# Mutations in a minibinder against a Lentzea TrkA-N domain-containing protein

The target is a TrkA-N domain-containing protein from Lentzea.

Target sequence (possibly one domain of the protein): MTDHILVIGYGDTGRCAVNAVLAAQPDARLTVLDIDLFAVVEAMANGASAILGDGRDRCALDEAAIDAADRVIVAVPDDLAAFLITRAVRPYNPDAVIVVVIREAENHALFLSSDATSVHIRHPDELT

Starting binder sequence: HLSPEEKEAREERGIRFFKLLIRKYQRVIKRKSPKKLDEFIDYMIEVFFLKKRLVKRIAKELLQ

This is the structural model for those sequences.
Amino acid sequence: MTDHILVIGYGDTGRCAVNAVLAAQPDARLTVLDIDLFAVVEAMANGASAILGDGRDRCALDEAAIDAADRVIVAVPDDLAAFLITRAVRPYNPDAVIVVVIREAENHALFLSSDATSVHIRHPDELT
Amino acid sequence: HLSPEEKEAREERGIRFFKLLIRKYQRVIKRKSPKKLDEFIDYMIEVFFLKKRLVKRIAKELLQ
């Protein structure tokens, strides 16, 4: 069966996540959600379905079929936004694997009580 | 490297995406400055091999 993967945030981190999924699971259904129209265009060009919207917005999450997602990758560059998105997502899909990538290690504590499946720290020096 | 058929298919997909984006996100698009709108249009043309006259005609029809 085809996995449905939702990537929220299509900056550098989100693009890497999409590319990794396409390489590992070429048949996966990928949806990108980003607030920036240029990011939406770039995701569409890369072969993903894409939706312009805020990952905290109920209407945007509904359009992204959040209730049917098998995996949600939260890759926005703002760690507070990532936390709020994670809180917004989990009520709609109790079973999804929610992976959050954060930028600042000190913000990891925000996620101790979150319903994220895993939280990863992306260090700028480790991106190369 | 794209074949002529692959380039044509990408152009066709790009036209559909451009129309969809304008219809769906018209409020966001109309709020952009003329410079930002031109940047968006140029980006669509570059990525999807679109013809500038066609894109401008579509934008004129759908935004007004």

Everything said here about binding, structures and outcomes alike, is computed rather than measured.

1. Q: What does Phe40Leu do in the binder's second helix?
A: The starting design cannot be placed reliably on the target, so the contacts of Phe40 are unknown. The mutation is predicted to be harmless but brings no gain, and it is not kept. With the smaller, still hydrophobic leucine, the placement remains uncertain.

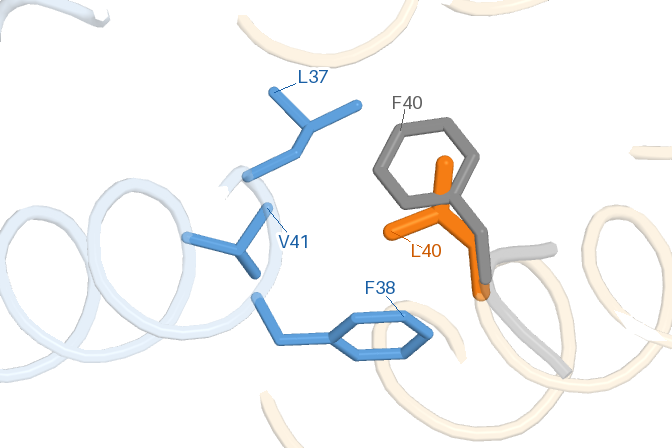
Binder mutation Phe40Leu, with the old side chain in gray, the new one in orange, and target Leu37, Phe38 and Val41 in blue. Here and below, any dashes link polar atoms that lie close in one sampled model; some don't hold up in repeat predictions, and the text doesn't count them.

2. Q: How does Tyr25Asn, in the binder's first helix, compare with the start?
A: Tyr25 has no assignable partners in the starting design. This candidate underperforms in silico and is dropped. It has no dependable placement either, so contacts cannot explain the result, though a large aromatic side chain may offer something that a small amide lacks.

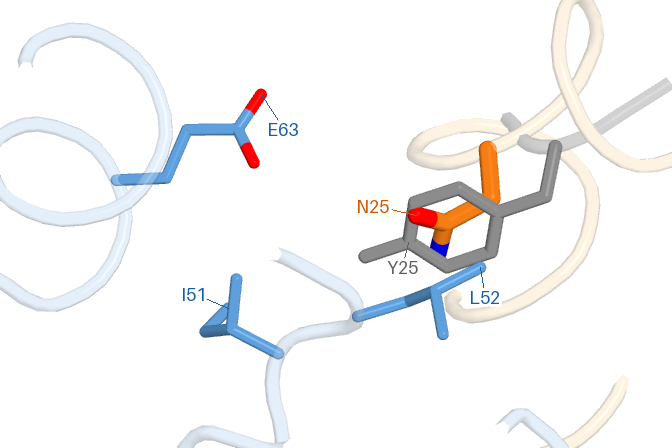
Binder mutation Tyr25Asn with target Ile51, Leu52 and Glu63.

3. Q: What follows from Lys32Trp + Phe40Met?
A: Binder Lys32 lies in the loop between the helices, and its partners, like those of Phe40, are undetermined. Predicted affinity stays about level, and the start remains the best design so far. An aromatic loop residue and a flexible methionine together leave the binding position unresolved.

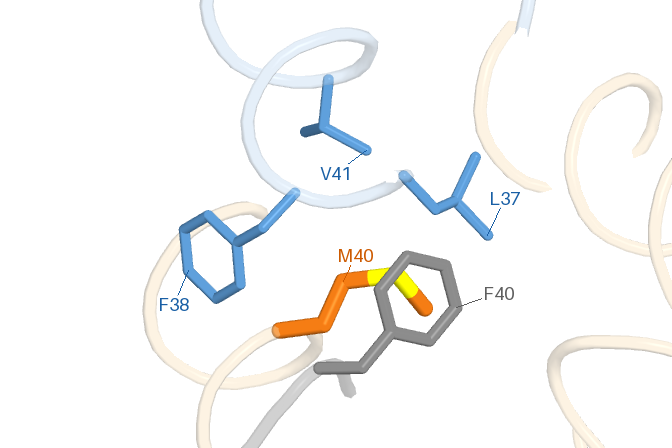
Binder mutation Phe40Met with target Leu37, Phe38 and Val41.

4. Q: What happens with Lys24Leu + Glu39Phe?
A: These mutations replace a charged residue in each binder helix, neither with known contacts at this stage. The pair is expected to reduce affinity and is discarded. The added hydrophobic surface yields no reliable complex, leaving the cause unclear.

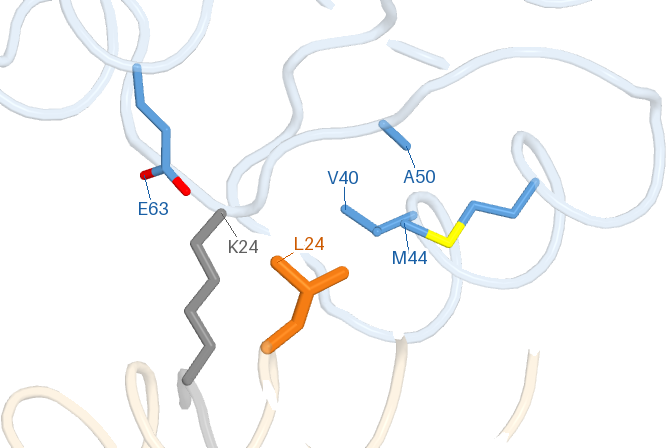
Binder mutation Lys24Leu with target Val40, Met44, Ala50 and Glu63.

5. Q: What is the effect of Phe17Met?
A: Phe17 sits in the binder's first helix, and what it touches is uncertain. The candidate roughly matches the start in silico and is not adopted. Exchanging a ring for a flexible hydrophobic chain does not settle where the binder sits.

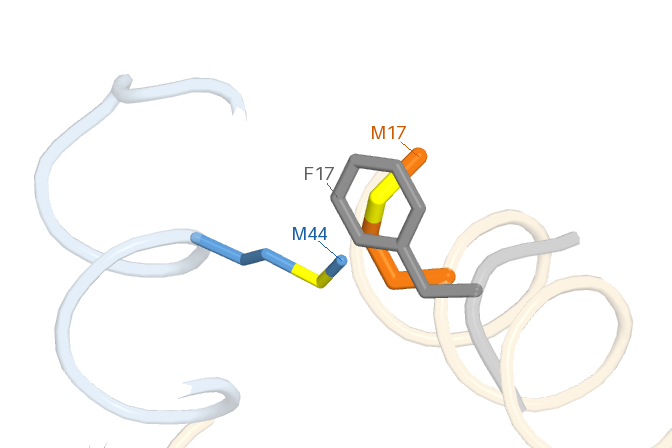
Binder mutation Phe17Met with target Met44.

6. Q: How does Lys32Tyr + Tyr43Lys fare?
A: Neither Lys32 in the binder's loop nor Tyr43 in its second helix has established contacts. The modelled interface improves greatly, and this becomes the best design so far. The binder now takes a well-defined position: its Tyr32 and Lys43 both rest against target Phe38, and Lys43 forms a salt bridge with target Glu42. Lysine plausibly suits this spot because its hydrocarbon stem can lie along a ring while its charged tip reaches an acid. Neither mutation is tested alone, so the credit cannot be divided.

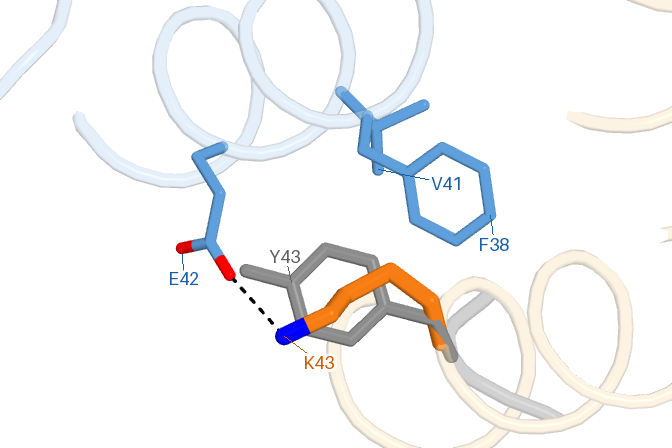
Binder mutation Tyr43Lys with target Phe38, Val41 and Glu42.

7. Q: What does Tyr25Arg + Met44His do to this design?
A: Binder Tyr25 lies against target Leu37 and Leu52 and hydrogen-bonds to the Leu52 backbone, while binder Met44, in the second helix, touches target Val41. The pair is predicted to be very harmful and is dropped. The binder loses its defined position, probably because charged or polar groups are a poor match for these hydrophobic partners. Either mutation could be responsible.

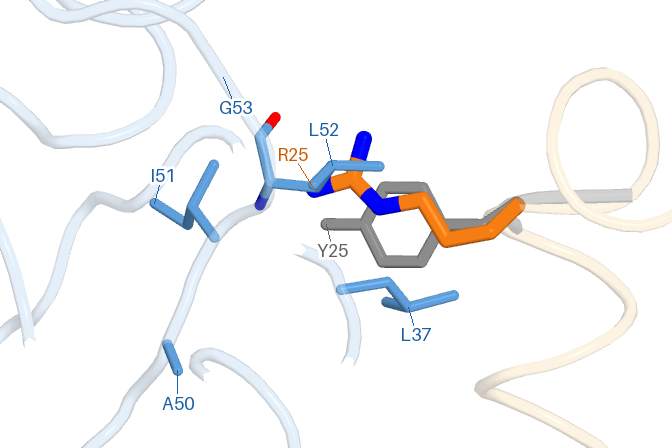
Binder mutation Tyr25Arg, overlaid on the earlier design's pose, with target Leu37, Ala50, Ile51, Leu52 and Gly53.

8. Q: What comes of Leu20Tyr + Phe40Leu?
A: Leu20, in the binder's first helix, makes no consistent target contact, whereas binder Phe40 meets target Leu37 and Phe38. The candidate far outperforms the best design so far in silico, and both mutations are carried forward. Tyr20 reaches target Met44, and Leu40 keeps the partners of Phe40. Elsewhere, binder Phe48 replaces binder Val47 against target Val41, and binder Tyr32 leaves target Phe38. The tyrosine may widen the interface while the smaller leucine lets it resettle. Phe40Leu alone is neutral in candidate 1, but that poorly placed background says little about its share here.

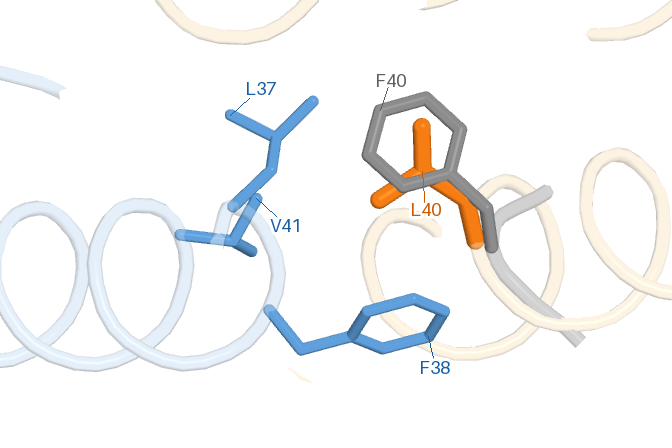
Binder mutation Phe40Leu with target Leu37, Phe38 and Val41.

9. Q: How does the design respond to Ala9Glu + Lys43Val?
A: Ala9, in the binder's first helix, has no regular partner on the target, while binder Lys43 touches target Phe38 and pairs with target Glu42. The modelled interface deteriorates sharply, and neither mutation is kept. Val43 still meets Phe38 but cannot form the salt bridge, and Glu9 stays off the interface. The lost charge pair is the likelier cause, although an effect of Glu9 is not excluded.

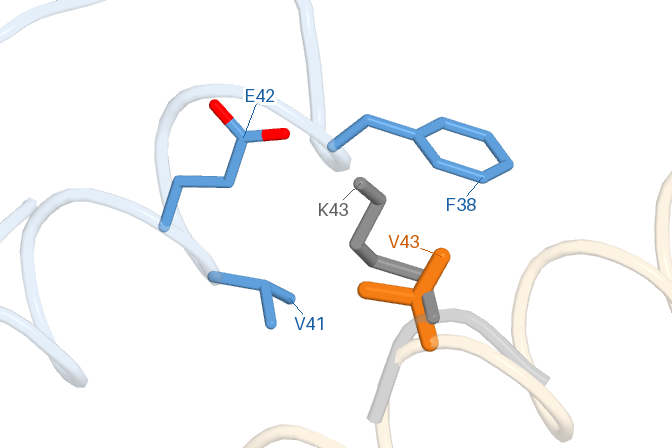
Binder mutation Lys43Val with target Phe38, Val41 and Glu42.

10. Q: What does Phe18Val do in the binder's first helix?
A: Phe18 makes no lasting contact with the target. The mutation is predicted to be helpful and joins the best design so far. Val18 also stays off the interface, but binder Lys43 gains a contact with target Val41. The effect seems indirect, perhaps through a change in how the binder's helices fit together.

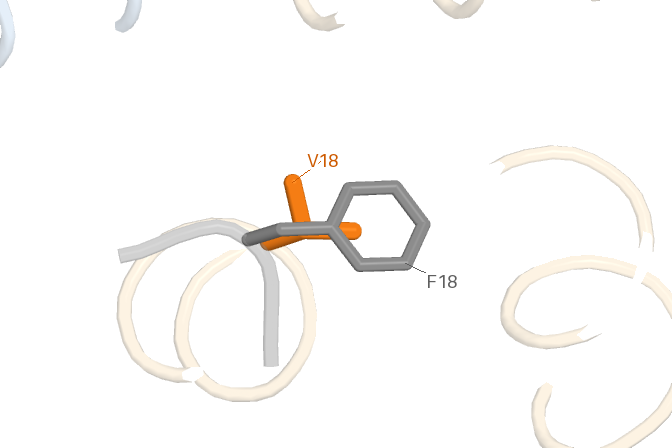
Binder mutation Phe18Val, with no target residue near enough to be drawn.

11. Q: What happens with Tyr25Phe + Ile29Met, both in the first helix?
A: Binder Tyr25 contacts target Leu37 and Leu52 and hydrogen-bonds to the latter's backbone, and binder Ile29 also leans on Leu37. The pair is expected to reduce affinity substantially and is set aside. Phe25 keeps both leucine contacts and adds target Val40, but has no hydroxyl for the hydrogen bond. Met29 only grazes Leu37, and binder Lys43 and Phe48 both lose target Val41. The missing bond and the looser packing may each contribute.

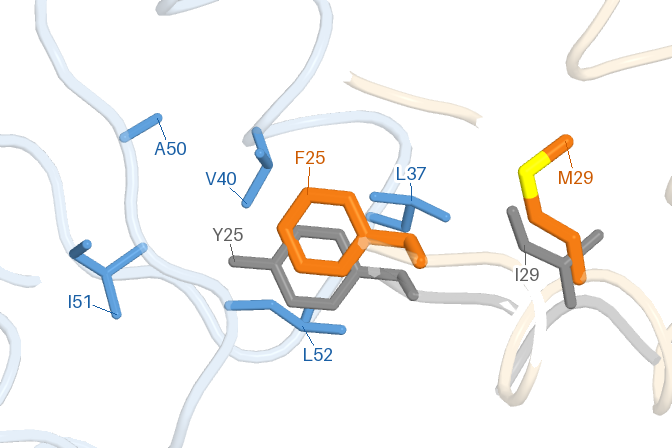
Binder mutations Tyr25Phe + Ile29Met with target Leu37, Val40, Ala50, Ile51 and Leu52.

12. Q: What is the effect of the charge reversals Lys7Glu + Glu12Arg?
A: Both residues lie early in the binder's first helix, without persistent target contacts. The modelled interface is essentially unchanged, and the pair is not retained. The new side chains do not engage the target either, which probably explains why the swap matters so little.

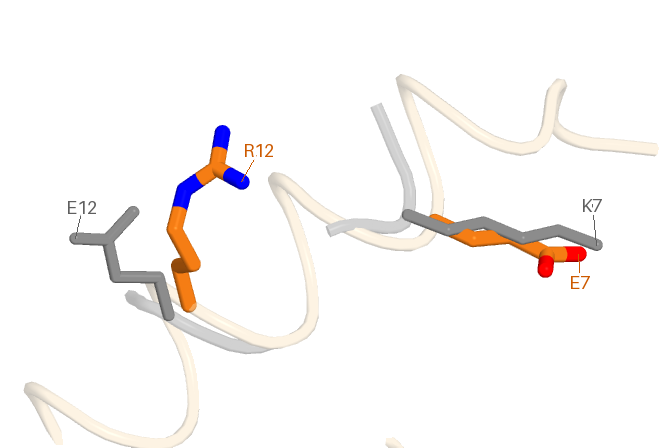
Binder mutations Lys7Glu + Glu12Arg, with no target residue near enough to be drawn.

13. Q: How does Tyr25Ile + Leu40Trp fare?
A: Binder Tyr25 touches target Leu37 and Leu52, and binder Leu40 touches target Leu37 and Phe38. This candidate underperforms badly in silico and is rejected. No trustworthy placement remains. Isoleucine cannot supply the tyrosine's hydrogen bond, and tryptophan may be too bulky for position 40, but the two effects cannot be separated.

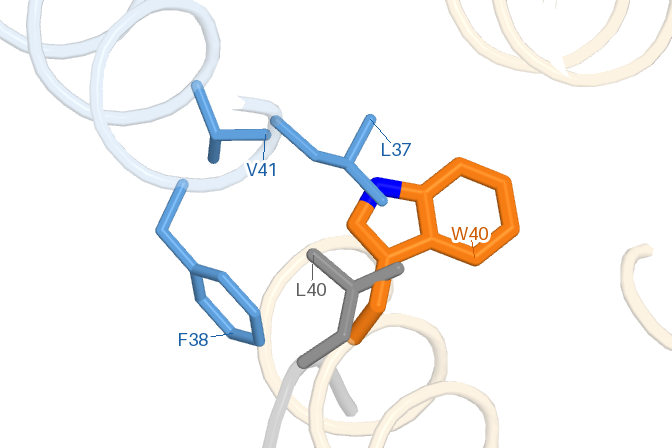
Binder mutation Leu40Trp with target Leu37, Phe38 and Val41.

14. Q: What does Met44Gln do on its own?
A: Binder Met44 rests on target Val41. The mutation is predicted to be strongly harmful, so methionine stays. Gln44 still touches Val41, but neighbouring binder Lys43 loses both its packing and its salt bridge with target Glu42. Glutamine is close to methionine in size, which suggests that its polarity unsettles this hydrophobic contact and the charge pair beside it.

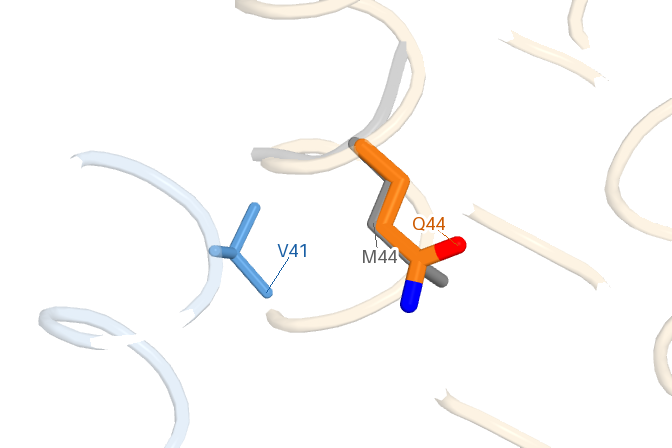
Binder mutation Met44Gln with target Val41.

15. Q: What follows from Tyr25Phe + Met44His?
A: Binder Tyr25 sits against target Leu37 and Leu52, with its hydrogen bond to the Leu52 backbone, and binder Met44 meets target Val41. The modelled interface deteriorates severely, and the pair is dropped. The binder can no longer be positioned with confidence. Removing the hydroxyl and making position 44 more polar are both plausible causes, in line with candidates 11 and 14.

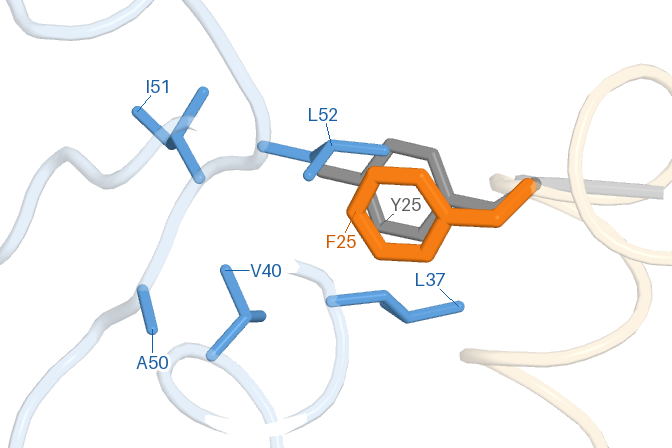
Binder mutation Tyr25Phe, overlaid on the earlier design's pose, with target Leu37, Val40, Ala50, Ile51 and Leu52.

16. Q: What comes of Tyr25Val + Glu39Asp?
A: Binder Tyr25 spans target Leu37 and Leu52, while binder Glu39, in the second helix, lies against target Phe38. Shortening both side chains is expected to reduce affinity greatly, and the candidate is discarded. Its position on the target is unresolved. Loss of the tyrosine's ring and hydroxyl is the likelier reason, though Asp39 is not tested separately.

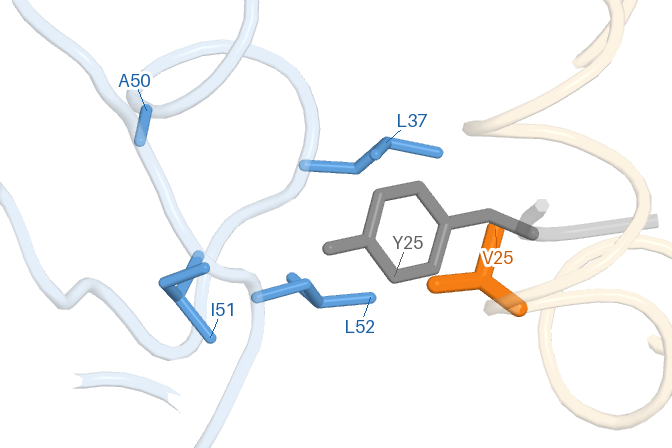
Binder mutation Tyr25Val with target Leu37, Ala50, Ile51 and Leu52.

17. Q: How does the design respond to Glu39Phe?
A: Binder Glu39 contacts target Phe38. The mutation is predicted to be harmless but offers no advantage, so glutamate stays. Phe39 meets the same target ring, suggesting that this position needs neither a negative charge nor an aromatic group in particular.

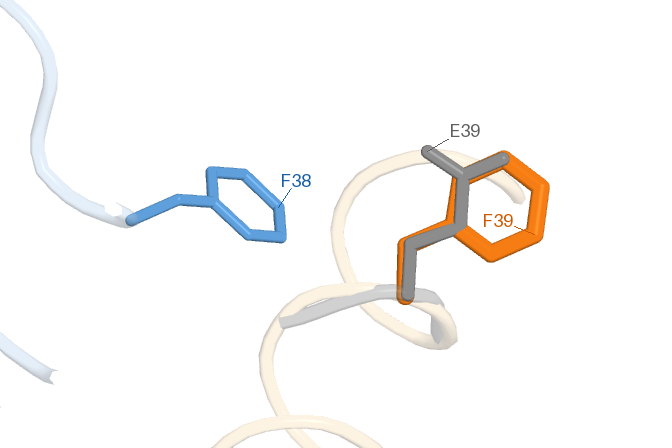
Binder mutation Glu39Phe with target Phe38.

The best design overall is candidate 10, which carries Phe18Val + Leu20Tyr + Lys32Tyr + Phe40Leu + Tyr43Lys. It far outperforms the start in silico, and its interface is predicted with confidence.

Final binder sequence: HLSPEEKEAREERGIRFVKYLIRKYQRVIKRYSPKKLDELIDKMIEVFFLKKRLVKRIAKELLQ

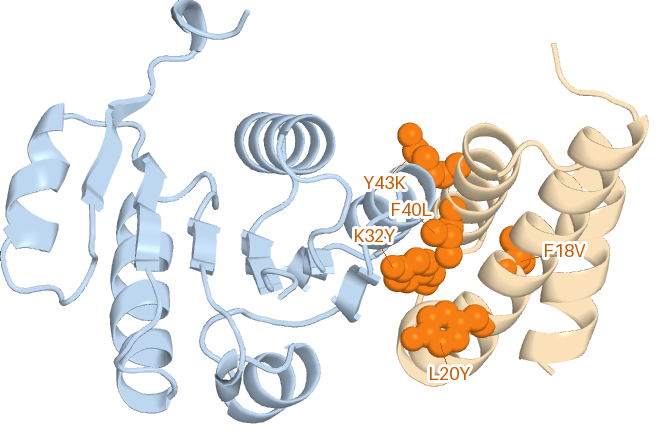
The whole final complex, with the target in pale blue, the binder in pale orange, and the side chains that differ from the start as orange spheres.

The predictions favor a binder that covers the target's hydrophobic helical face and adds well-placed polar contacts. In the binder's first helix, Phe17, Tyr20 and Leu21 gather around target Met44, Ile29 meets target Leu37, Val28 meets Leu52 on a target strand, and Lys24 forms a salt bridge with target Glu63. Binder position 25 appears to need tyrosine, whose ring lies against both target leucines while its hydroxyl can bond to the strand's backbone. Every candidate that replaces it underperforms in silico, although only Tyr25Asn is tested alone.

In the binder's second helix, the predictions favor a moderately sized hydrophobic residue such as leucine at 40, against target Leu37 and Phe38, lysine at 43 to pair with target Glu42, and methionine at 44 against target Val41. Binder Val47 and Phe48 extend the hydrophobic contact to target Ala45, and binder Lys36 and Glu39 add packing around target Phe38. Binder position 39 also accepts phenylalanine, and away from the interface valine is preferred to phenylalanine at 18. On these predictions, the changes to avoid are a polar residue at binder position 44, replacement of Tyr25 and loss of the Lys43 salt bridge, with tryptophan at 40 and methionine at 29 also suspect.